# Designing an antibody Fv against an Enterobacteriaceae DUF5983 family protein

Target sequence: MTCRFITPMLKCSLEHITKKDNDLLAMLCQSECESEWIYESEFGYIIDVDAVRYPVLMLKKHGLSREARWLIQYAIKQANISMIHVTQWGDRQEGIPTFDW

Starting Fv, numbered sequentially along each chain: VH: EVQLVQSGAEVKKPGESLKISCKGSGYSFTSYYIGWVRQMPGEGLEWLGIIYPGDGETKYSPSFQGQVTISVDKSINTAYLHWSSLKASDTAMYFCARYNTSITRNGYERRGYDPWGQGTLVTVSS VL: EIQMTQSPSTLSASVGDRVTITCRASQSVVFYLAWYQQKPGKAPKLLIYKASNLQSGVPSRFSASGSGTEFTLTISGLQPDDFATYYCQQDHLFPFAFGQGTKVEIK

The predicted pose of the binder on its target:
Amino acid sequence: MTCRFITPMLKCSLEHITKKDNDLLAMLCQSECESEWIYESEFGYIIDVDAVRYPVLMLKKHGLSREARWLIQYAIKQANISMIHVTQWGDRQEGIPTFDW
Amino acid sequence: EVQLVQSGAEVKKPGESLKISCKGSGYSFTSYYIGWVRQMPGEGLEWLGIIYPGDGETKYSPSFQGQVTISVDKSINTAYLHWSSLKASDTAMYFCARYNTSITRNGYERRGYDPWGQGTLVTVSS
Amino acid sequence: EIQMTQSPSTLSASVGDRVTITCRASQSVVFYLAWYQQKPGKAPKLLIYKASNLQSGVPSRFSASGSGTEFTLTISGLQPDDFATYYCQQDHLFPFAFGQGTKVEIK
């Protein structure tokens, strides 16, 4: 049986977001509302941008950095990606800024 | 019963190679991380690094990067800590431990190191 | 790297005492903190994970709290079995790190 309706995920290094962004995502995974679309992986976070209507605006309201929101919006619009996984096990993406932690 | 059983004590000379082992039983070996921890005589615990046996990926403490190698042989449920050239300063007790995560509705939950191996004493002297 | 500092380094106490050990992180570890007990010549034993959750099989006299950069482990009604060295450990970011340890001794 061949699977259909497969969508890509961007998996990349946590270094593409700030430490403040990372710690915010850790807290959002524990919240009642946001845990429906922001999940804790073993050493990172998965954001399902198709699960909510205004994902980037919601993240802005929670205080996610402009740089992290840009990464998410870029992944959605340029790469047609519905899920972003930032993780300590992820590789750096060429051409995307990194932050020192 | 979930167990980690380590290889026996070693007495070595500087410059010799050494590989100590940590055999897991009673659980799915490829589904849990294995960490290595050093304790020098009379000192506290030092985190050396961690490996995921499913894919062999590792992270090392910067203090130990390039000085030891962590590996697994998943066909025999065994993790290894390897020195290509021992130094007298490598004299210590070495523990392996299983790092636990558990799936919940919100994703994975980090549950710490449990169980621990019994330790392997490594003595390096002239 | 995140550095973990415990206080006190050594604590003298009697059976029945309430003891508190403090752990401070150089950066926020949110709630990613564990506590371990180690007796001489033995492997460490997990007591607490995720800042405040008691590991299965650990006596209820152990409790813990904290978030961010400051965490505490409390033993209420110290027993003879509790004389040991205690370590905090952050498991937020690689590389993981242990505190330097707190030795709880008989007064």

All structures and binding effects here are computational predictions, not experimental measurements.

## The aromatic patch at target F43 and W89

Problem 1. Is a variant with heavy Y to E at position 108 and light F to W at position 94 expected to outbind the starting design?

Solution. Probably not; it is predicted to fall far short. Originally, heavy Y108 pairs backbones with target E40, and light F94 lies against target F43, Q88 and W89. The variant cannot be placed reliably, so contacts cannot explain the loss.

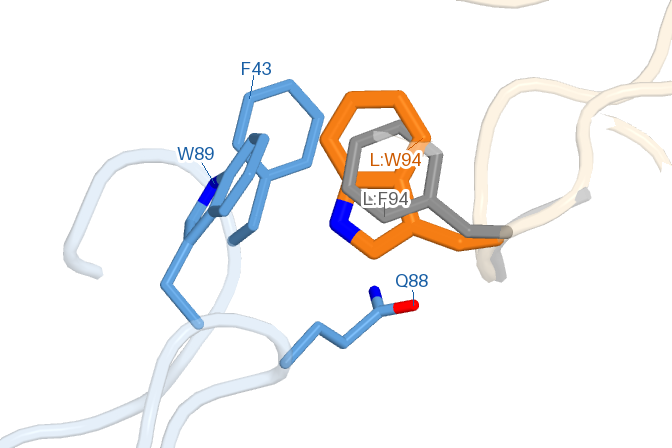
Light F (gray) to W (orange) at position 94, overlaid on the earlier pose, with target F43, Q88 and W89 (blue). In every panel, a dashed line is a polar contact in that particular model; the text goes by what most predictions agree on, which may be fewer bonds.

Problem 2. Could you tell me whether heavy Y to M at position 33 with heavy K to L at position 59 improves predicted affinity?

Solution. No, predicted affinity drops. Heavy M33 keeps only target F43, losing E42 and W89, while heavy L59 cannot hydrogen-bond to target Q88's backbone. Either loss may matter.

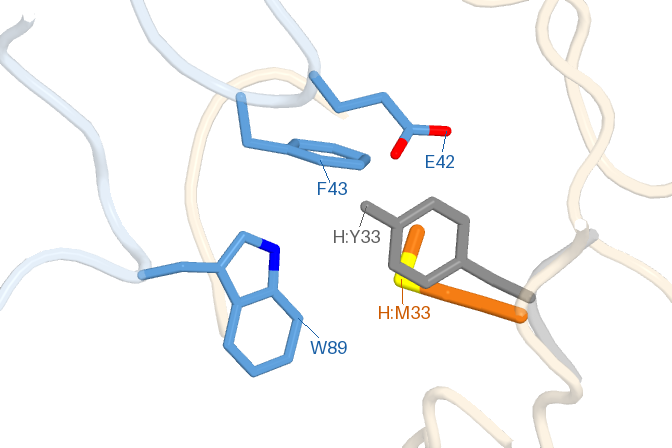
Heavy Y to M at position 33, with target E42, F43 and W89.

Problem 3. What is expected from heavy T to I at position 101 with light F to L at position 94?

Solution. Greatly diminished binding is predicted. Heavy I101 gains target F43 but loses a hydrogen bond to E42. Light L94 keeps its partners without an aromatic ring. The two effects cannot be separated.

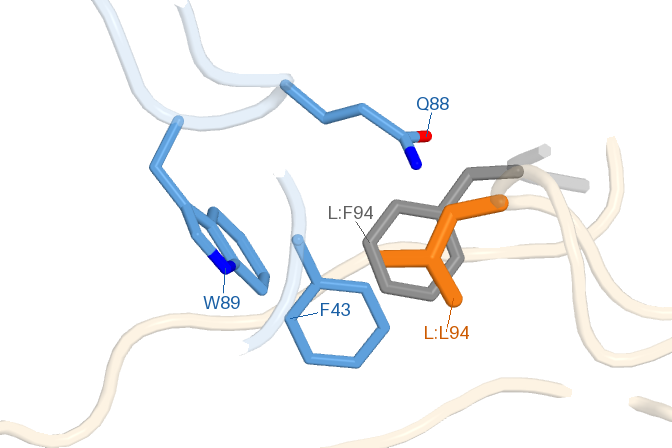
Light F to L at position 94, with target F43, Q88 and W89.

## The target helix and the strand at E40

Problem 4. I can only afford improvements. Does light H to Y at position 92 qualify?

Solution. It qualifies; predicted binding goes up. Light Y92 keeps histidine's hydrogen bonds to target N22 and D23, adds bonds to their backbones, and rests against D23. Its longer reach seems to suit the helix. This becomes the running best.

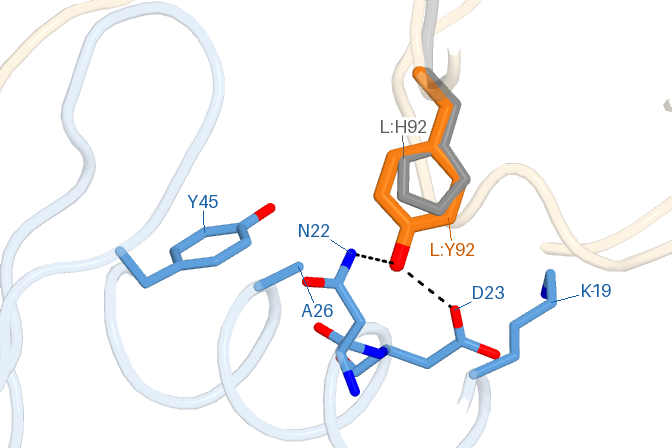
Light H to Y at position 92, with target K19, N22 and D23.

Problem 5. Is weaker binding expected from light Y to R at position 32 with light F to I at position 96?

Solution. Yes, much weaker binding is predicted. Light R32 forms a salt bridge with target E40 but loses A26 and Y45, and light I96 loses target F43. The charge pair apparently cannot make up for the missing rings.

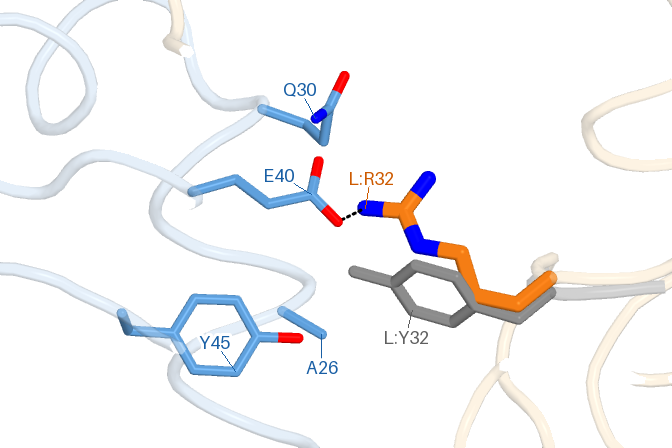
Light Y to R at position 32, with target A26, E40 and Y45.

Problem 6. Would heavy T to R at position 58 with heavy Y to N at position 108 beat the running best?

Solution. Probably not; they are predicted to be about even. Heavy position 58 only grazes target W89 either way. Heavy N108 leaves target E40, S41 and E42 for C29. Heavy Y33 and T101 lose their bonds to target E42, perhaps offset by a new salt bridge from heavy R111 to target E40.

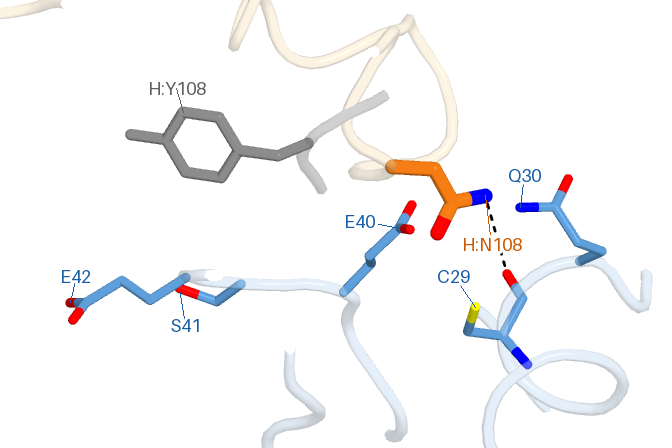
Heavy Y to N at position 108, with target C29, E40, S41 and E42.

Problem 7. Does heavy I to K at position 50 with heavy Y to A at position 108 improve computed affinity?

Solution. No, predicted affinity drops sharply, and no reliable pose emerges. Lysine may put a charge beside target W89, and alanine removes the ring covering target S41 and E42, but the cause is uncertain.

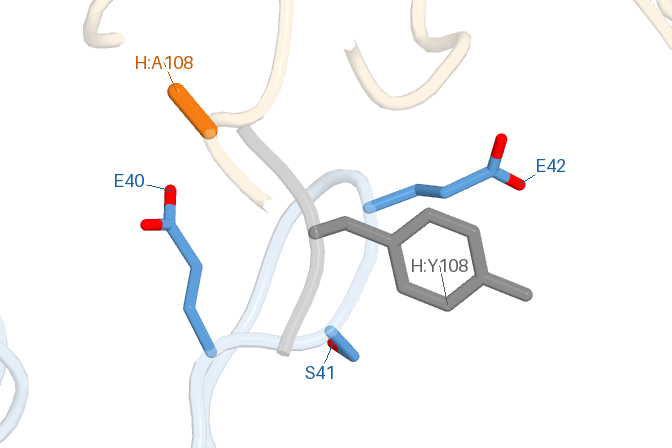
Heavy Y to A at position 108, overlaid on the earlier pose, with target E40, S41 and E42.

## Light CDR3 against target F43

Problem 8. What is the expected outcome of light F to K at position 96?

Solution. Diminished binding is predicted. Lysine still touches target F43, but its charge may suit that ring poorly. Heavy R110 loses target F43, and hydrogen bonds from heavy Y33 to target E42 and light Y92 to target Q88 disappear.

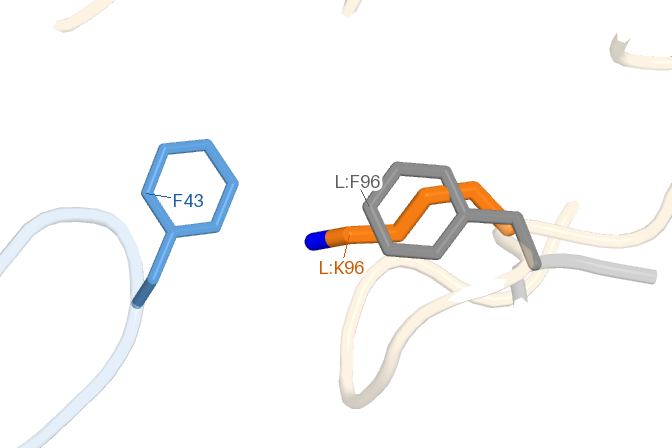
Light F to K at position 96, with target F43.

Problem 9. With a budget only for improvements, does light F to Y at position 96 qualify?

Solution. It doesn't; computed binding goes down. Tyrosine merely brushes target F43, and heavy R110 again loses that contact. There may be no room for the added hydroxyl.

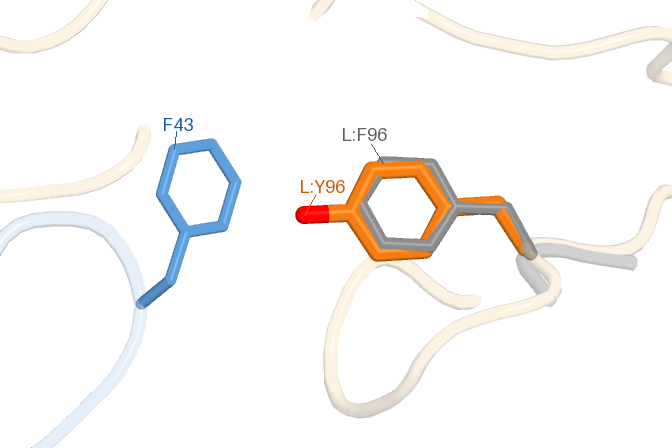
Light F to Y at position 96, with target F43.

## Heavy CDR3 and the interface edges

Problem 10. Is heavy N to R at position 106 with heavy Y to F at position 108 expected to weaken binding?

Solution. No; better binding is predicted. Heavy N106 reaches only target S35 and E40. Arginine keeps the E40 backbone pairing, hydrogen-bonds to the backbones of target L28, S31, S35 and I38, and touches C29 and E36. Heavy R105 gains a salt bridge to target E32. Heavy F108 keeps tyrosine's contacts, though this step isolates neither change. Both carry forward.

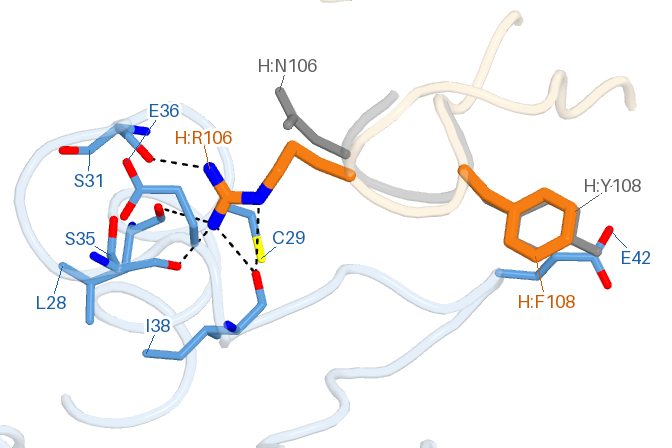
Heavy N to R at position 106 and Y to F at position 108, with target L28, S31, S35, I38 and E42.

Problem 11. Would heavy E to Q at position 57 with light S to G at position 28 be expected to outbind the running best?

Solution. Most likely, yes. Heavy Q57 still touches target W89, and light G28 keeps the backbone bond to target K19, so their own contacts don't explain it. Light Y92 trades its bonds to the helix backbone for target K19 and W101. Both changes carry forward.

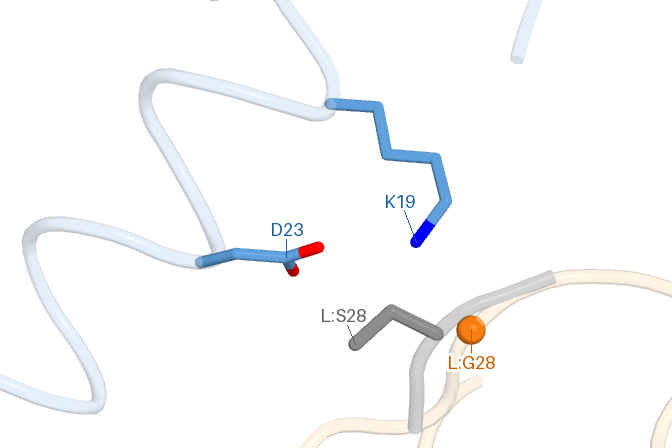
Light S to G at position 28, with target K19 and D23.

## Around target D23, E40 and E42

Problem 12. Could you tell me whether light Y to V at position 32 improves predicted affinity?

Solution. No, modelled affinity drops. Tyrosine lies against target A26 and hydrogen-bonds to E40 and Y45. Valine, short and nonpolar, makes no lasting contact.

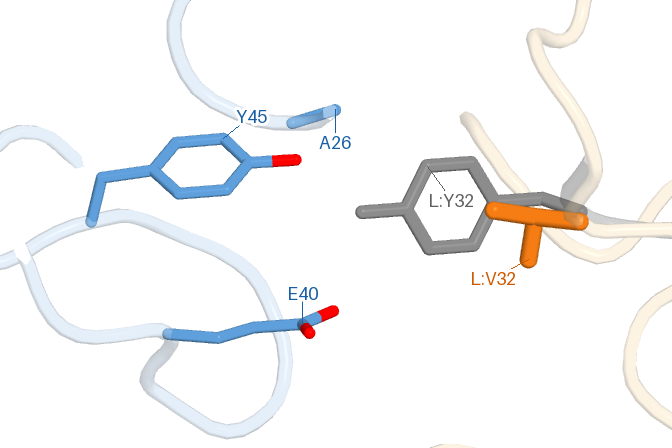
Light Y to V at position 32, with target A26, E40 and Y45.

Problem 13. What is expected from heavy T to Q at position 58 with heavy R to H at position 110?

Solution. Binding is expected to diminish. Heavy Q58 stays peripheral. Heavy H110 keeps target E42 and F43 but loses the salt bridge to E40, a plausible cause that this step does not isolate.

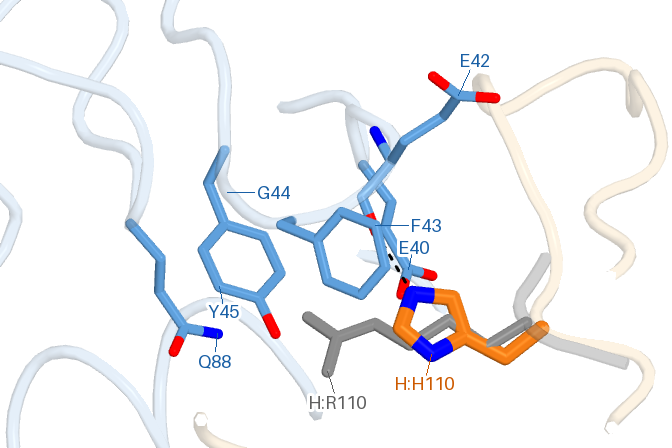
Heavy R to H at position 110, with target E40, E42 and F43.

Problem 14. If I fund only improvements, does light Y to W at position 92 qualify?

Solution. It doesn't; predicted binding falls steeply. Tryptophan touches target N22 and A26 but forfeits hydrogen bonds to K19, N22 and D23. Light V30 and F31 also lose helix contacts, suggesting crowding.

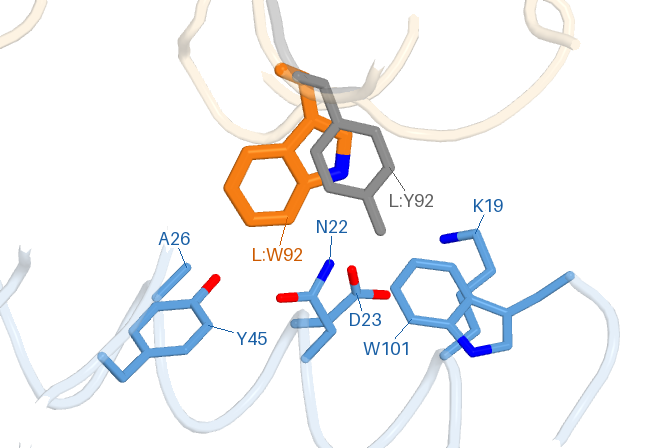
Light Y to W at position 92, with target K19, N22, D23 and A26.

Problem 15. Is weaker binding expected from heavy R to N at position 106 with heavy F to Y at position 108?

Solution. Yes, weaker binding is predicted. Heavy N106 retains only its backbone pairing with target E40, while heavy Y108 matches phenylalanine's contacts. Reversing step 10 suggests that pair still helps.

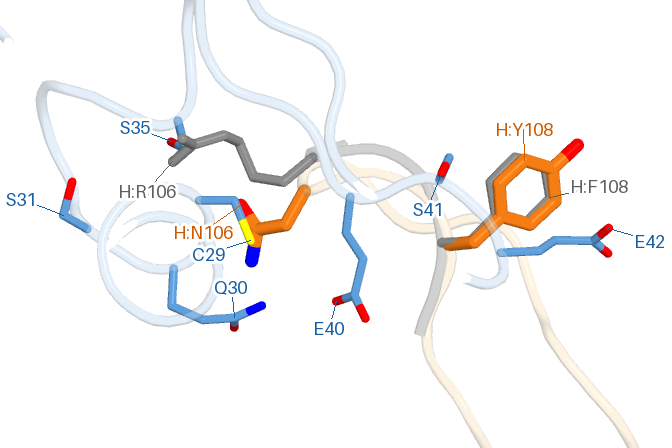
Heavy R to N at position 106 and F to Y at position 108, with target C29, S31, S35 and E40.

Problem 16. If built, would heavy Y to R at position 33 beat the running best?

Solution. Probably not; they are expected to be about even. Arginine keeps target F43 and W89 and replaces the hydrogen bond to E42 with a salt bridge, apparently a fair exchange. Tyrosine stays.

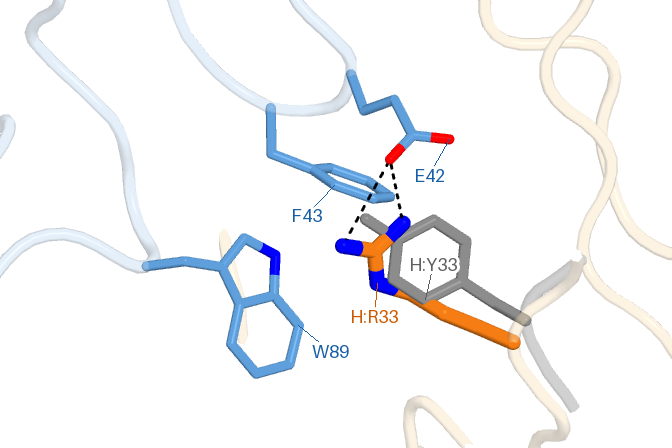
Heavy Y to R at position 33, with target E42, F43 and W89.

## The whole interface

The overall best comes from step 11 and is predicted to bind far better than the start. It carries heavy Q57, R106 and F108 with light G28 and Y92.

Its sequence: VH: EVQLVQSGAEVKKPGESLKISCKGSGYSFTSYYIGWVRQMPGEGLEWLGIIYPGDGQTKYSPSFQGQVTISVDKSINTAYLHWSSLKASDTAMYFCARYNTSITRRGFERRGYDPWGQGTLVTVSS VL: EIQMTQSPSTLSASVGDRVTITCRASQGVVFYLAWYQQKPGKAPKLLIYKASNLQSGVPSRFSASGSGTEFTLTISGLQPDDFATYYCQQDYLFPFAFGQGTKVEIK

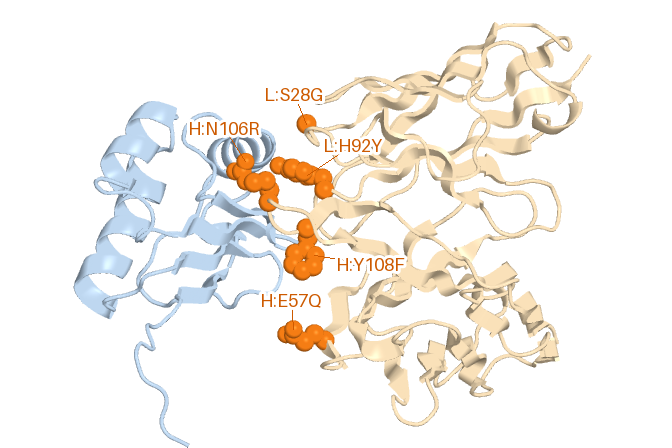
The final complex, target pale blue and binder pale orange, with side chains that differ from the start as orange spheres.

Around target F43 and W89, the predictions favor phenylalanine at light 96 and, less certainly, light 94. Heavy 33 accepts tyrosine or arginine, which cover both rings while bonding to target E42.

Along the helix, they favor tyrosines at light 32 and 92, combining ring contact with hydrogen bonds. Near target E40, they favor heavy R106, reaching the target backbone, together with heavy F108. Paired changes also support keeping the polar bonds of heavy K59, T101 and R110, and adopting heavy Q57 with light G28.

They disfavor tryptophan at light 92, valine at light 32, and lysine or tyrosine at light 96. Even swapping one aromatic ring for another can cost predicted binding when established contacts are lost.